User: A tryptophan flanked by acidic residues marks a mostly helical site on my target, a type II toxin-antitoxin system ParD family antitoxin from a Chloroflexota bacterium. What does an antibody Fv need to bind there?

Target: MLEQPAIKALEVIANTLVGTGRYQTQTEAIRGIAIEQVNRKISLYESRVKRFEKKHRANFEIFGKRLRGRATIRQEDEWMEWEAALAMLAAWRNAKKAIEN

Starting Fv: VH: EVQLQQSGAEIVRSGASVKLSCAASGFVKTARILHWVKQRPEQGLEWIGWIMRNSDMLAYAPKFQGKATMTADTSSNTAYLQLSRLTSEDTAVYFCNGRRGRFSAGRLQYWGQGTTLTVSS VL: DVLMTQTPLSLPVSLGDQASISCRSSQSLLDPNGEERLEWYLQKPGQSPKLLIYKVSERFSGVPDRFSGSGSGTDFTLKISRVEAEDLGVYYCFQRSKLVSTFGGGTKLEIK

Modelled complex:
Amino acid sequence: MLEQPAIKALEVIANTLVGTGRYQTQTEAIRGIAIEQVNRKISLYESRVKRFEKKHRANFEIFGKRLRGRATIRQEDEWMEWEAALAMLAAWRNAKKAIEN
Amino acid sequence: EVQLQQSGAEIVRSGASVKLSCAASGFVKTARILHWVKQRPEQGLEWIGWIMRNSDMLAYAPKFQGKATMTADTSSNTAYLQLSRLTSEDTAVYFCNGRRGRFSAGRLQYWGQGTTLTVSS
Amino acid sequence: DVLMTQTPLSLPVSLGDQASISCRSSQSLLDPNGEERLEWYLQKPGQSPKLLIYKVSERFSGVPDRFSGSGSGTDFTLKISRVEAEDLGVYYCFQRSKLVSTFGGGTKLEIK
């Protein structure tokens, strides 16, 4: 539920971005703000996934296959964290698509 | 045998807040993800959210954003569910459920016994 | 959010009957890893839910083989080949394939 002061604050920021030449319209400015925040989250989870890939010299599917029947508790914890990061990344990528359409 | 021990029944006034707990013991201390589930009297199960221990990752059902706050204390192996601005709609049994990854022997999943919360006017 | 619709809401049976419970999701439950994290639970009065089936069709430890799960995509089914008194209660499907998980509305398995 959005209240008038919150909507006004977003409008002020968007109008300033238009007035200073960053965007041509208020609509573009609002989308730009949203995309910037989504891109920050995408970068966060991409970085976590890439760190796991480098550490294990594998993608997620291959890492999971290596653990079958022999995983330690720490390896299971890493698998779960990697899985959750992929789920987060997918969710933010879908949010980006929704904003761009 | 209960390996996720939930805090005792609560009777709390409308408008107040309450903090329910879910403490892991034994092998269940290794559960990486905890889910919270609500069940009002004579009603179905409602998923509140999950929290991952030793991580910043969690998710809430939209209905519970602003109502529920999940936290976890690694040192005591205890997860918490705080409910704010209580109303009669919050009168329910609250369950916790602990999980590990799919590679564990026995496919670890355990339920707490539930905590009954009654919100009085 | 993924909506989980269970049918029927109530399923009266005689002991020994076969029972079939349907769960439909508003979105495909296939995750990026090719898995469908669809689970079935039984809850008896005054008790915590108990896991029966995970990953659509895998029986949890200690669950009798008269319970079977099947389905894919958006349509899933729990079958009980011969209902016993201990099977009575409310059955829930649960998806955790998405970041936000959801329960179905429940199906009460009860004696005619």

Reply: That is target Trp79, with Glu76, Asp77, Glu81 and Glu83 nearby. Numbering runs sequentially along each chain, not by an antibody scheme. Every structure and binding effect here is a computed estimate that experiments would need to confirm. Each round is compared with the template, the best design so far.

User: Would ordering heavy Asp56Asn + light Arg37Ser give me a better binder?

Reply: No, a far worse one is predicted. In the template, heavy Asp56 forms a salt bridge with target Arg48, and light Arg37 with target Glu83. The variant has no reliable pose, plausibly because both charges are gone, though their effects cannot be separated.

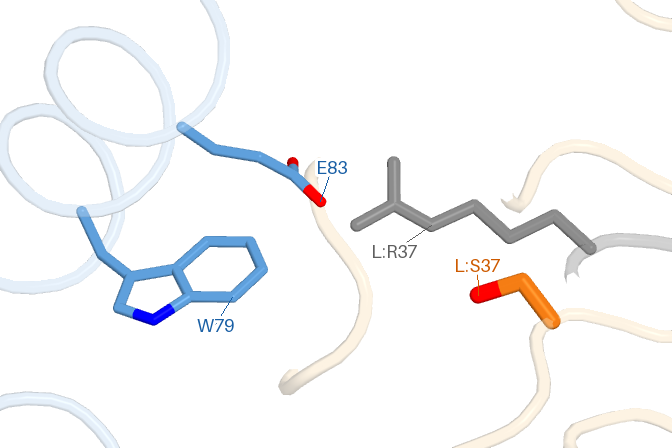
Light Arg37Ser beside target Trp79 and Glu83, with the old side chain gray, the new one orange and target residues blue. The close-ups each come from a single predicted structure, whose polar contacts are dashed; the text counts only contacts that most of the models share.

User: Does light Leu99Tyr improve binding, or is it a liability?

Reply: It's a severe predicted liability. Light Leu99 rests against target Met88, whereas the tyrosine variant cannot be placed with confidence. A larger, polar-tipped ring may fit this hydrophobic spot poorly.

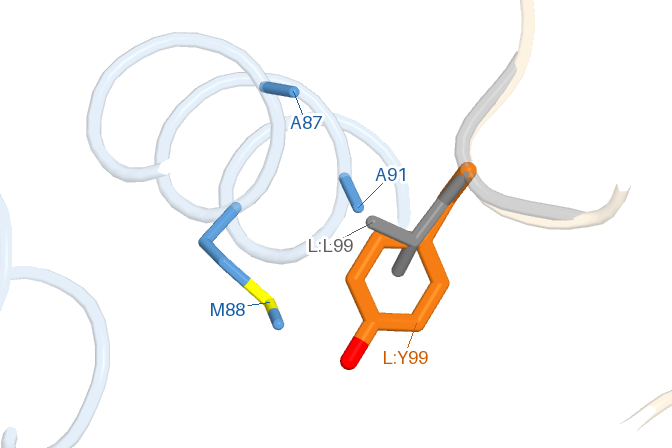
Light Leu99Tyr, overlaid on the earlier pose, near target Ala87, Met88 and Ala91.

User: Say we engineer in heavy Asp56Gln + light Leu99Met. Gain, loss or no real change?

Reply: A large computed loss. No convincing complex emerges. Glutamine lacks the charge that pairs with target Arg48, and methionine changes the shape offered to target Met88; either could be responsible.

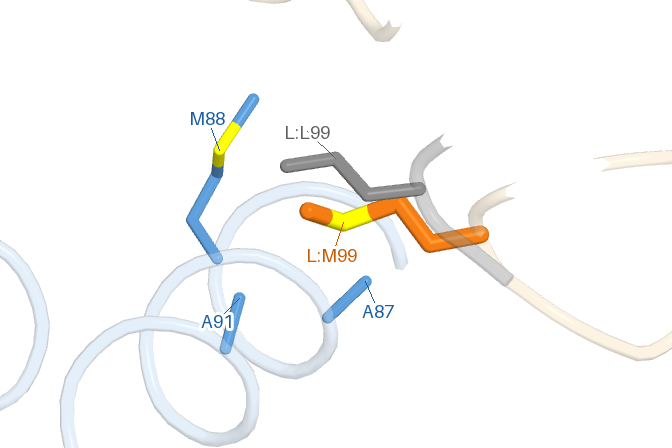
Light Leu99Met near target Ala87, Met88 and Ala91.

User: Should I expect heavy Arg100Glu + Gly101Glu to boost binding?

Reply: No, expect a decline. Heavy Arg100 bridges to target Glu76 and Asp77, while its replacement only grazes target Ile73. Heavy 101, previously marginal, now touches target Thr72 and Ile73 and hydrogen-bonds to the latter's backbone, and the pose shifts. The acidic patch probably repels the added carboxylates.

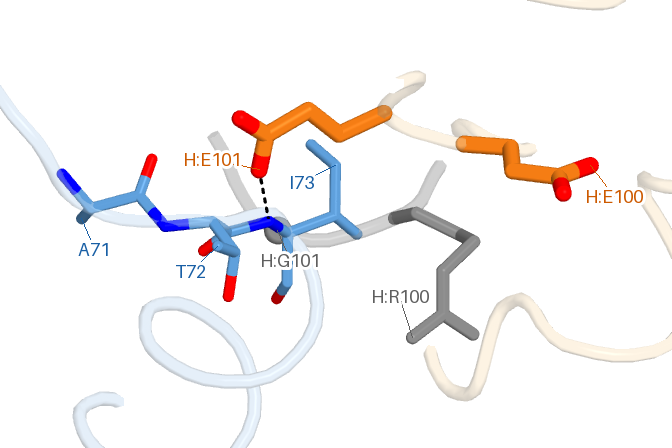
Heavy Arg100Glu + Gly101Glu near target Ala71, Thr72 and Ile73, with the old binder overlaid on the new pose.

User: Categorise heavy Met57Gln: affinity-enhancing, affinity-reducing or affinity-neutral.

Reply: Affinity-reducing, as modelled. Methionine nestles among target Tyr45, Glu81, Ala84, Ala85 and Met88. Glutamine keeps Ala84 and hydrogen-bonds to the Glu81 and Ala85 backbone, but loses Tyr45 and Met88. Polar bonds apparently cannot replace that hydrophobic packing.

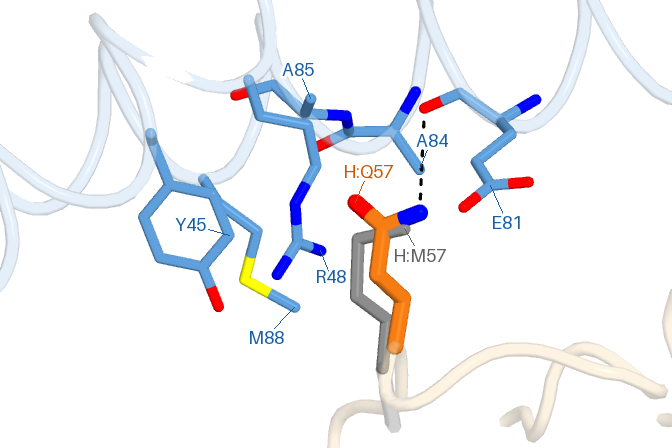
Heavy Met57Gln among target Tyr45, Arg48, Glu81, Ala84, Ala85 and Met88.

User: Would heavy Arg32Phe give me a better binder?

Reply: No, a roughly equivalent one is predicted, so the template stays. The ring preserves arginine's packing against target Asp77 and Met80 without its salt bridges to Asp77 and Glu81, suggesting that charge is dispensable here.

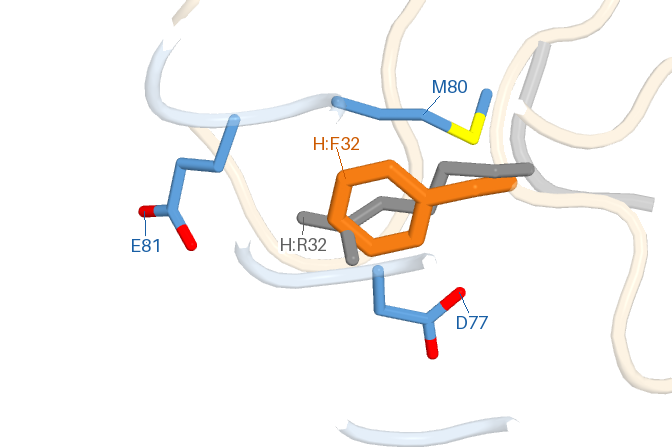
Heavy Arg32Phe beside target Asp77, Met80 and Glu81.

User: Is heavy Arg32Asn an improvement or a liability?

Reply: A predicted liability. Asparagine touches target Met80 and hydrogen-bonds to Asp77, but forms neither salt bridge. Since phenylalanine manages without them, asparagine's smaller packing surface may be the problem.

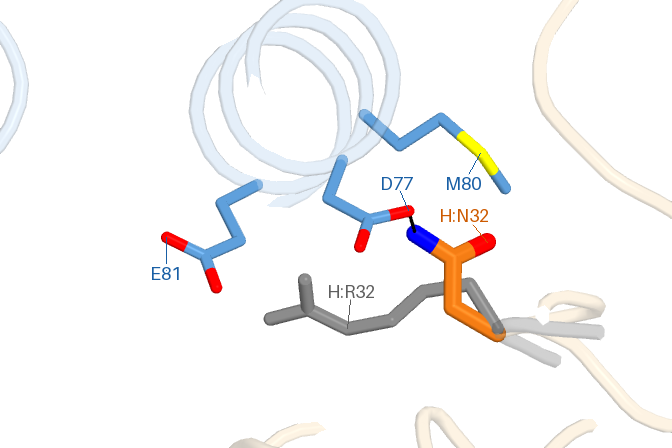
Heavy Arg32Asn beside target Asp77, Met80 and Glu81.

User: Suppose we introduce heavy Asp56Trp + Arg102Met. Gain, loss or no real change?

Reply: A large predicted loss. The mutations replace the partners of target Arg48 and Trp79, respectively, and no dependable pose results. Every pair that removes heavy Asp56 fares badly, which implicates its salt bridge without isolating it.

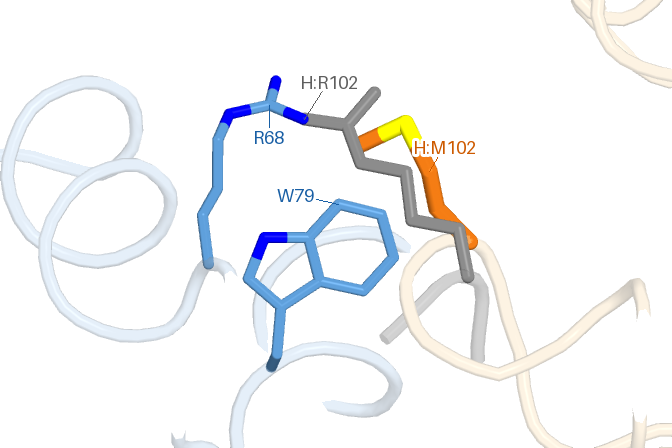
Heavy Arg102Met near target Arg68 and Trp79.

User: Should I expect a boost from heavy Leu58Trp + Ser104Lys?

Reply: No, expect weaker binding. Tryptophan leans on target Met88, which leucine only brushes, but lysine gives up serine's hydrogen bonds to target Glu76 and finds no stable partner. The pose moves, and heavy Trp50 loses target Met88. A positive charge seems to need suitable geometry, even near acids.

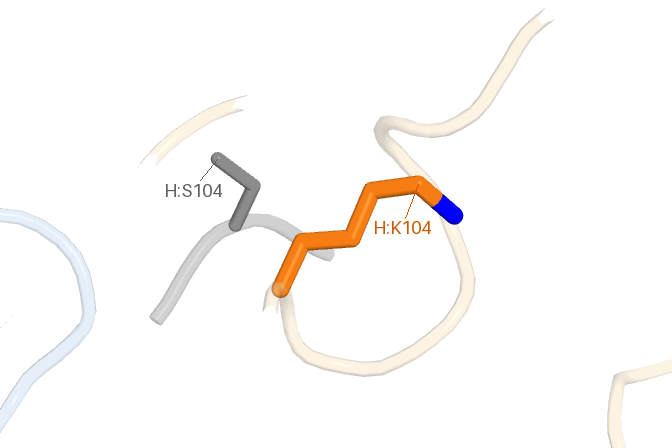
Heavy Ser104Lys, with the old binder overlaid on the new pose.

User: How would you categorise light Asn33Phe for affinity?

Reply: Affinity-enhancing in the predictions, and it becomes the template. Asparagine contacts only target Phe60. Phenylalanine spreads across target Phe60, Glu61, Gly64, Lys65, Arg68 and Trp79, and its backbone hydrogen-bonds to Arg68. The ring probably fills a partly aromatic hollow. Salt bridges also rearrange, with heavy Arg102 gaining target Glu83 and heavy Arg100 losing target Glu76.

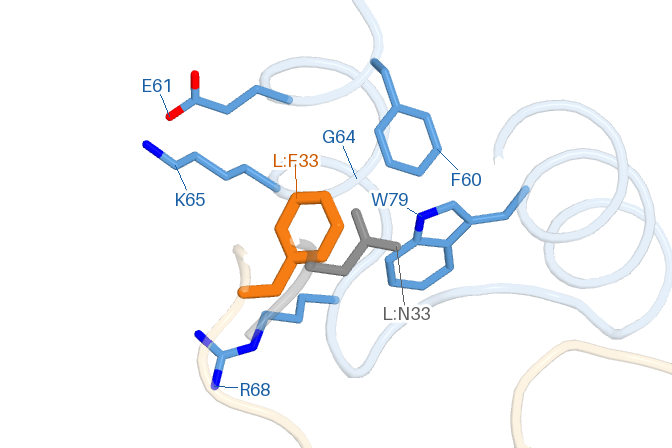
Light Asn33Phe among target Phe60, Glu61, Gly64, Lys65, Arg68 and Trp79, with the old binder overlaid on the new pose.

User: Would ordering heavy Arg32Lys + Ala105Arg give me a better binder than I have now?

Reply: Yes, a better one is predicted, and both mutations join the template. Lysine keeps the bridge to target Glu81 and the Asp77 contact, adding Met80. Where alanine has no lasting contact, heavy Arg105 pairs with target Glu76, lies against Ile73 and hydrogen-bonds to the Ala71 backbone. That extra reach may explain the gain, but neither mutation appears alone.

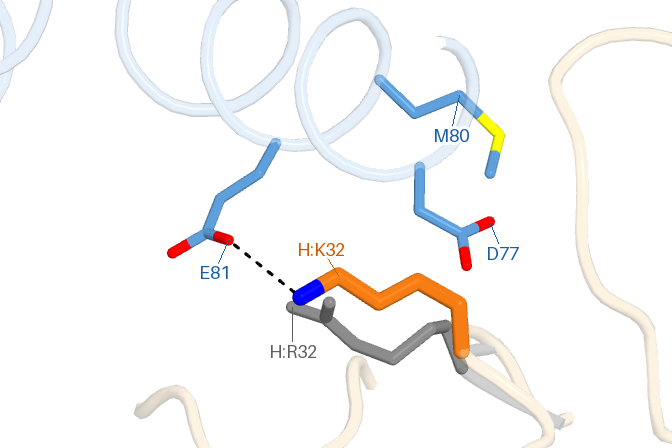
Heavy Arg32Lys beside target Asp77, Met80 and Glu81.

User: Does heavy Ile33Tyr help binding or hurt it?

Reply: It is predicted to hurt. Both side chains touch target Met80, but with tyrosine, heavy Met57 loses target Ala85 and heavy Gly101 its backbone bond to target Asp77. Despite new contacts elsewhere, the bulkier ring may unsettle the fit.

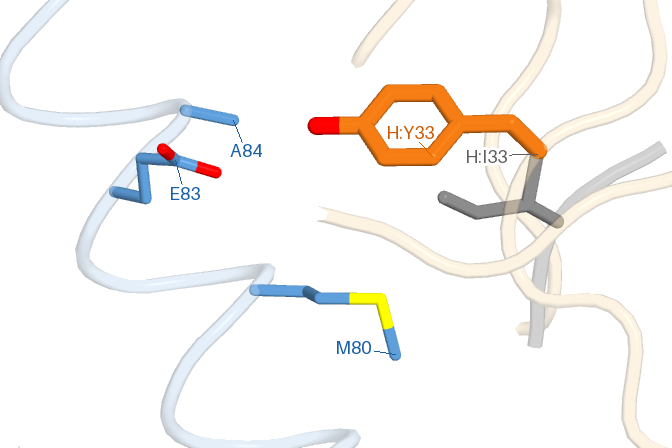
Heavy Ile33Tyr near target Met80, Glu83 and Ala84.

User: Say we build in heavy Val28Pro. Gain, loss or no real change?

Reply: A computed loss. Valine has no persistent target contact, and proline merely skims target Ile73, so direct contacts explain little. Proline may reshape the loop, consistent with the shifted pose.

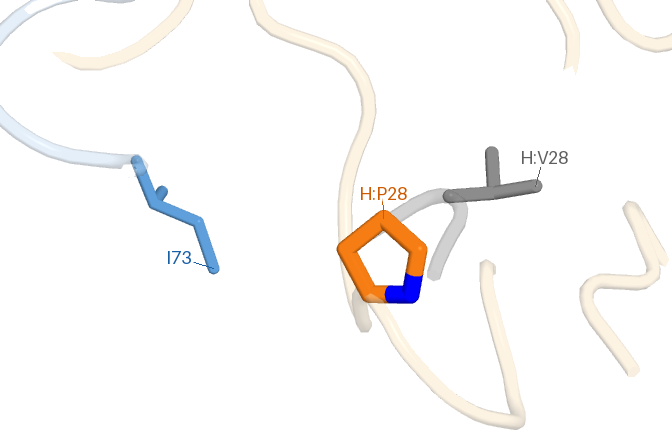
Heavy Val28Pro near target Ile73, with the old binder overlaid on the new pose.

User: Should I expect heavy Gly101Ser to boost binding?

Reply: No, expect little change, and the template keeps glycine. Its backbone bond to target Asp77 gives way to serine packing against target Trp79 and Met80 as the pose shifts. Gains and losses appear to cancel.

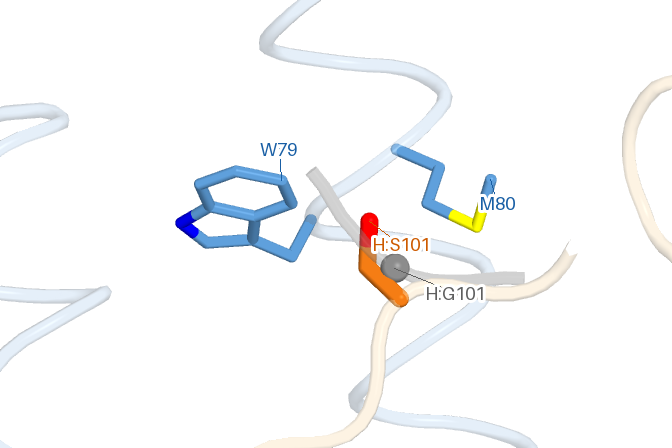
Heavy Gly101Ser near target Trp79 and Met80, with the old binder overlaid on the new pose.

User: Categorise heavy Arg102Phe + light Glu35Asp for affinity.

Reply: Affinity-reducing, by prediction. Phenylalanine retains target Trp79 but loses arginine's Glu83 bridge and its contacts with Glu76 and Met80. Aspartate loses glutamate's bridge to target Arg68, presumably being too short. Either loss could matter.

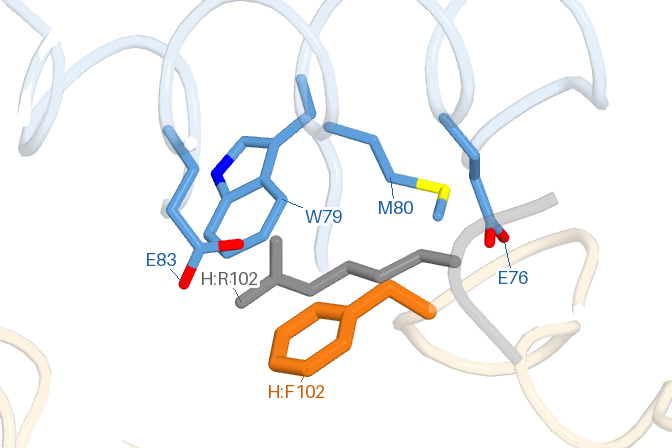
Heavy Arg102Phe among target Glu76, Trp79, Met80 and Glu83.

User: Which design comes out best overall?

Reply: The one carrying light Asn33Phe + heavy Arg32Lys + heavy Ala105Arg. It is predicted to bind far better than the starting Fv, with moderate confidence in its modelled interface.

Its sequence: VH: EVQLQQSGAEIVRSGASVKLSCAASGFVKTAKILHWVKQRPEQGLEWIGWIMRNSDMLAYAPKFQGKATMTADTSSNTAYLQLSRLTSEDTAVYFCNGRRGRFSRGRLQYWGQGTTLTVSS VL: DVLMTQTPLSLPVSLGDQASISCRSSQSLLDPFGEERLEWYLQKPGQSPKLLIYKVSERFSGVPDRFSGSGSGTDFTLKISRVEAEDLGVYYCFQRSKLVSTFGGGTKLEIK

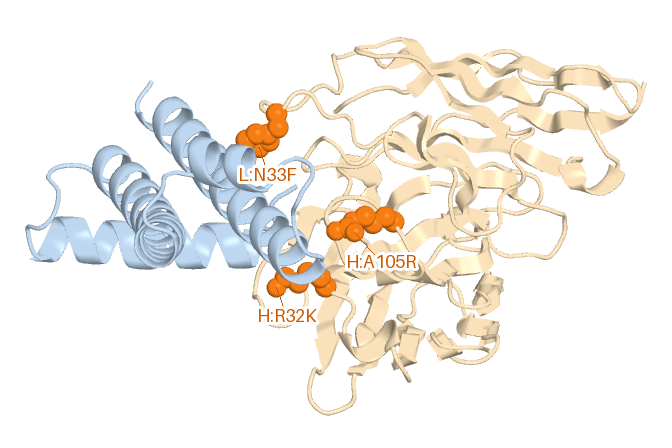
The whole final complex, with the target pale blue, the binder pale orange and side chains that differ from the start as orange spheres.

User: So what does this target want from a binder?

Reply: The predictions favor an aromatic ring at light 33 against target Phe60 and Trp79, the only individually isolated gain. They also favor long positive side chains reaching the target's acids: heavy Arg100 to Asp77, heavy Arg105 to Glu76, and heavy Arg102 and light Arg37 to Glu83. Heavy 32 seems to need length or bulk more than charge.

Hydrophobic heavy Ile33, Trp50 and Met57 and light Leu99 cover the target helix from Met80 to Met88. Heavy Asp56 and light Glu35 meet target Arg48 and Arg68 and look worth keeping, though the evidence comes from paired mutations.

The predictions argue against acids at both heavy 100 and 101, polar amides at heavy 32 or 57, tyrosine at heavy 33 or light 99, and proline at heavy 28.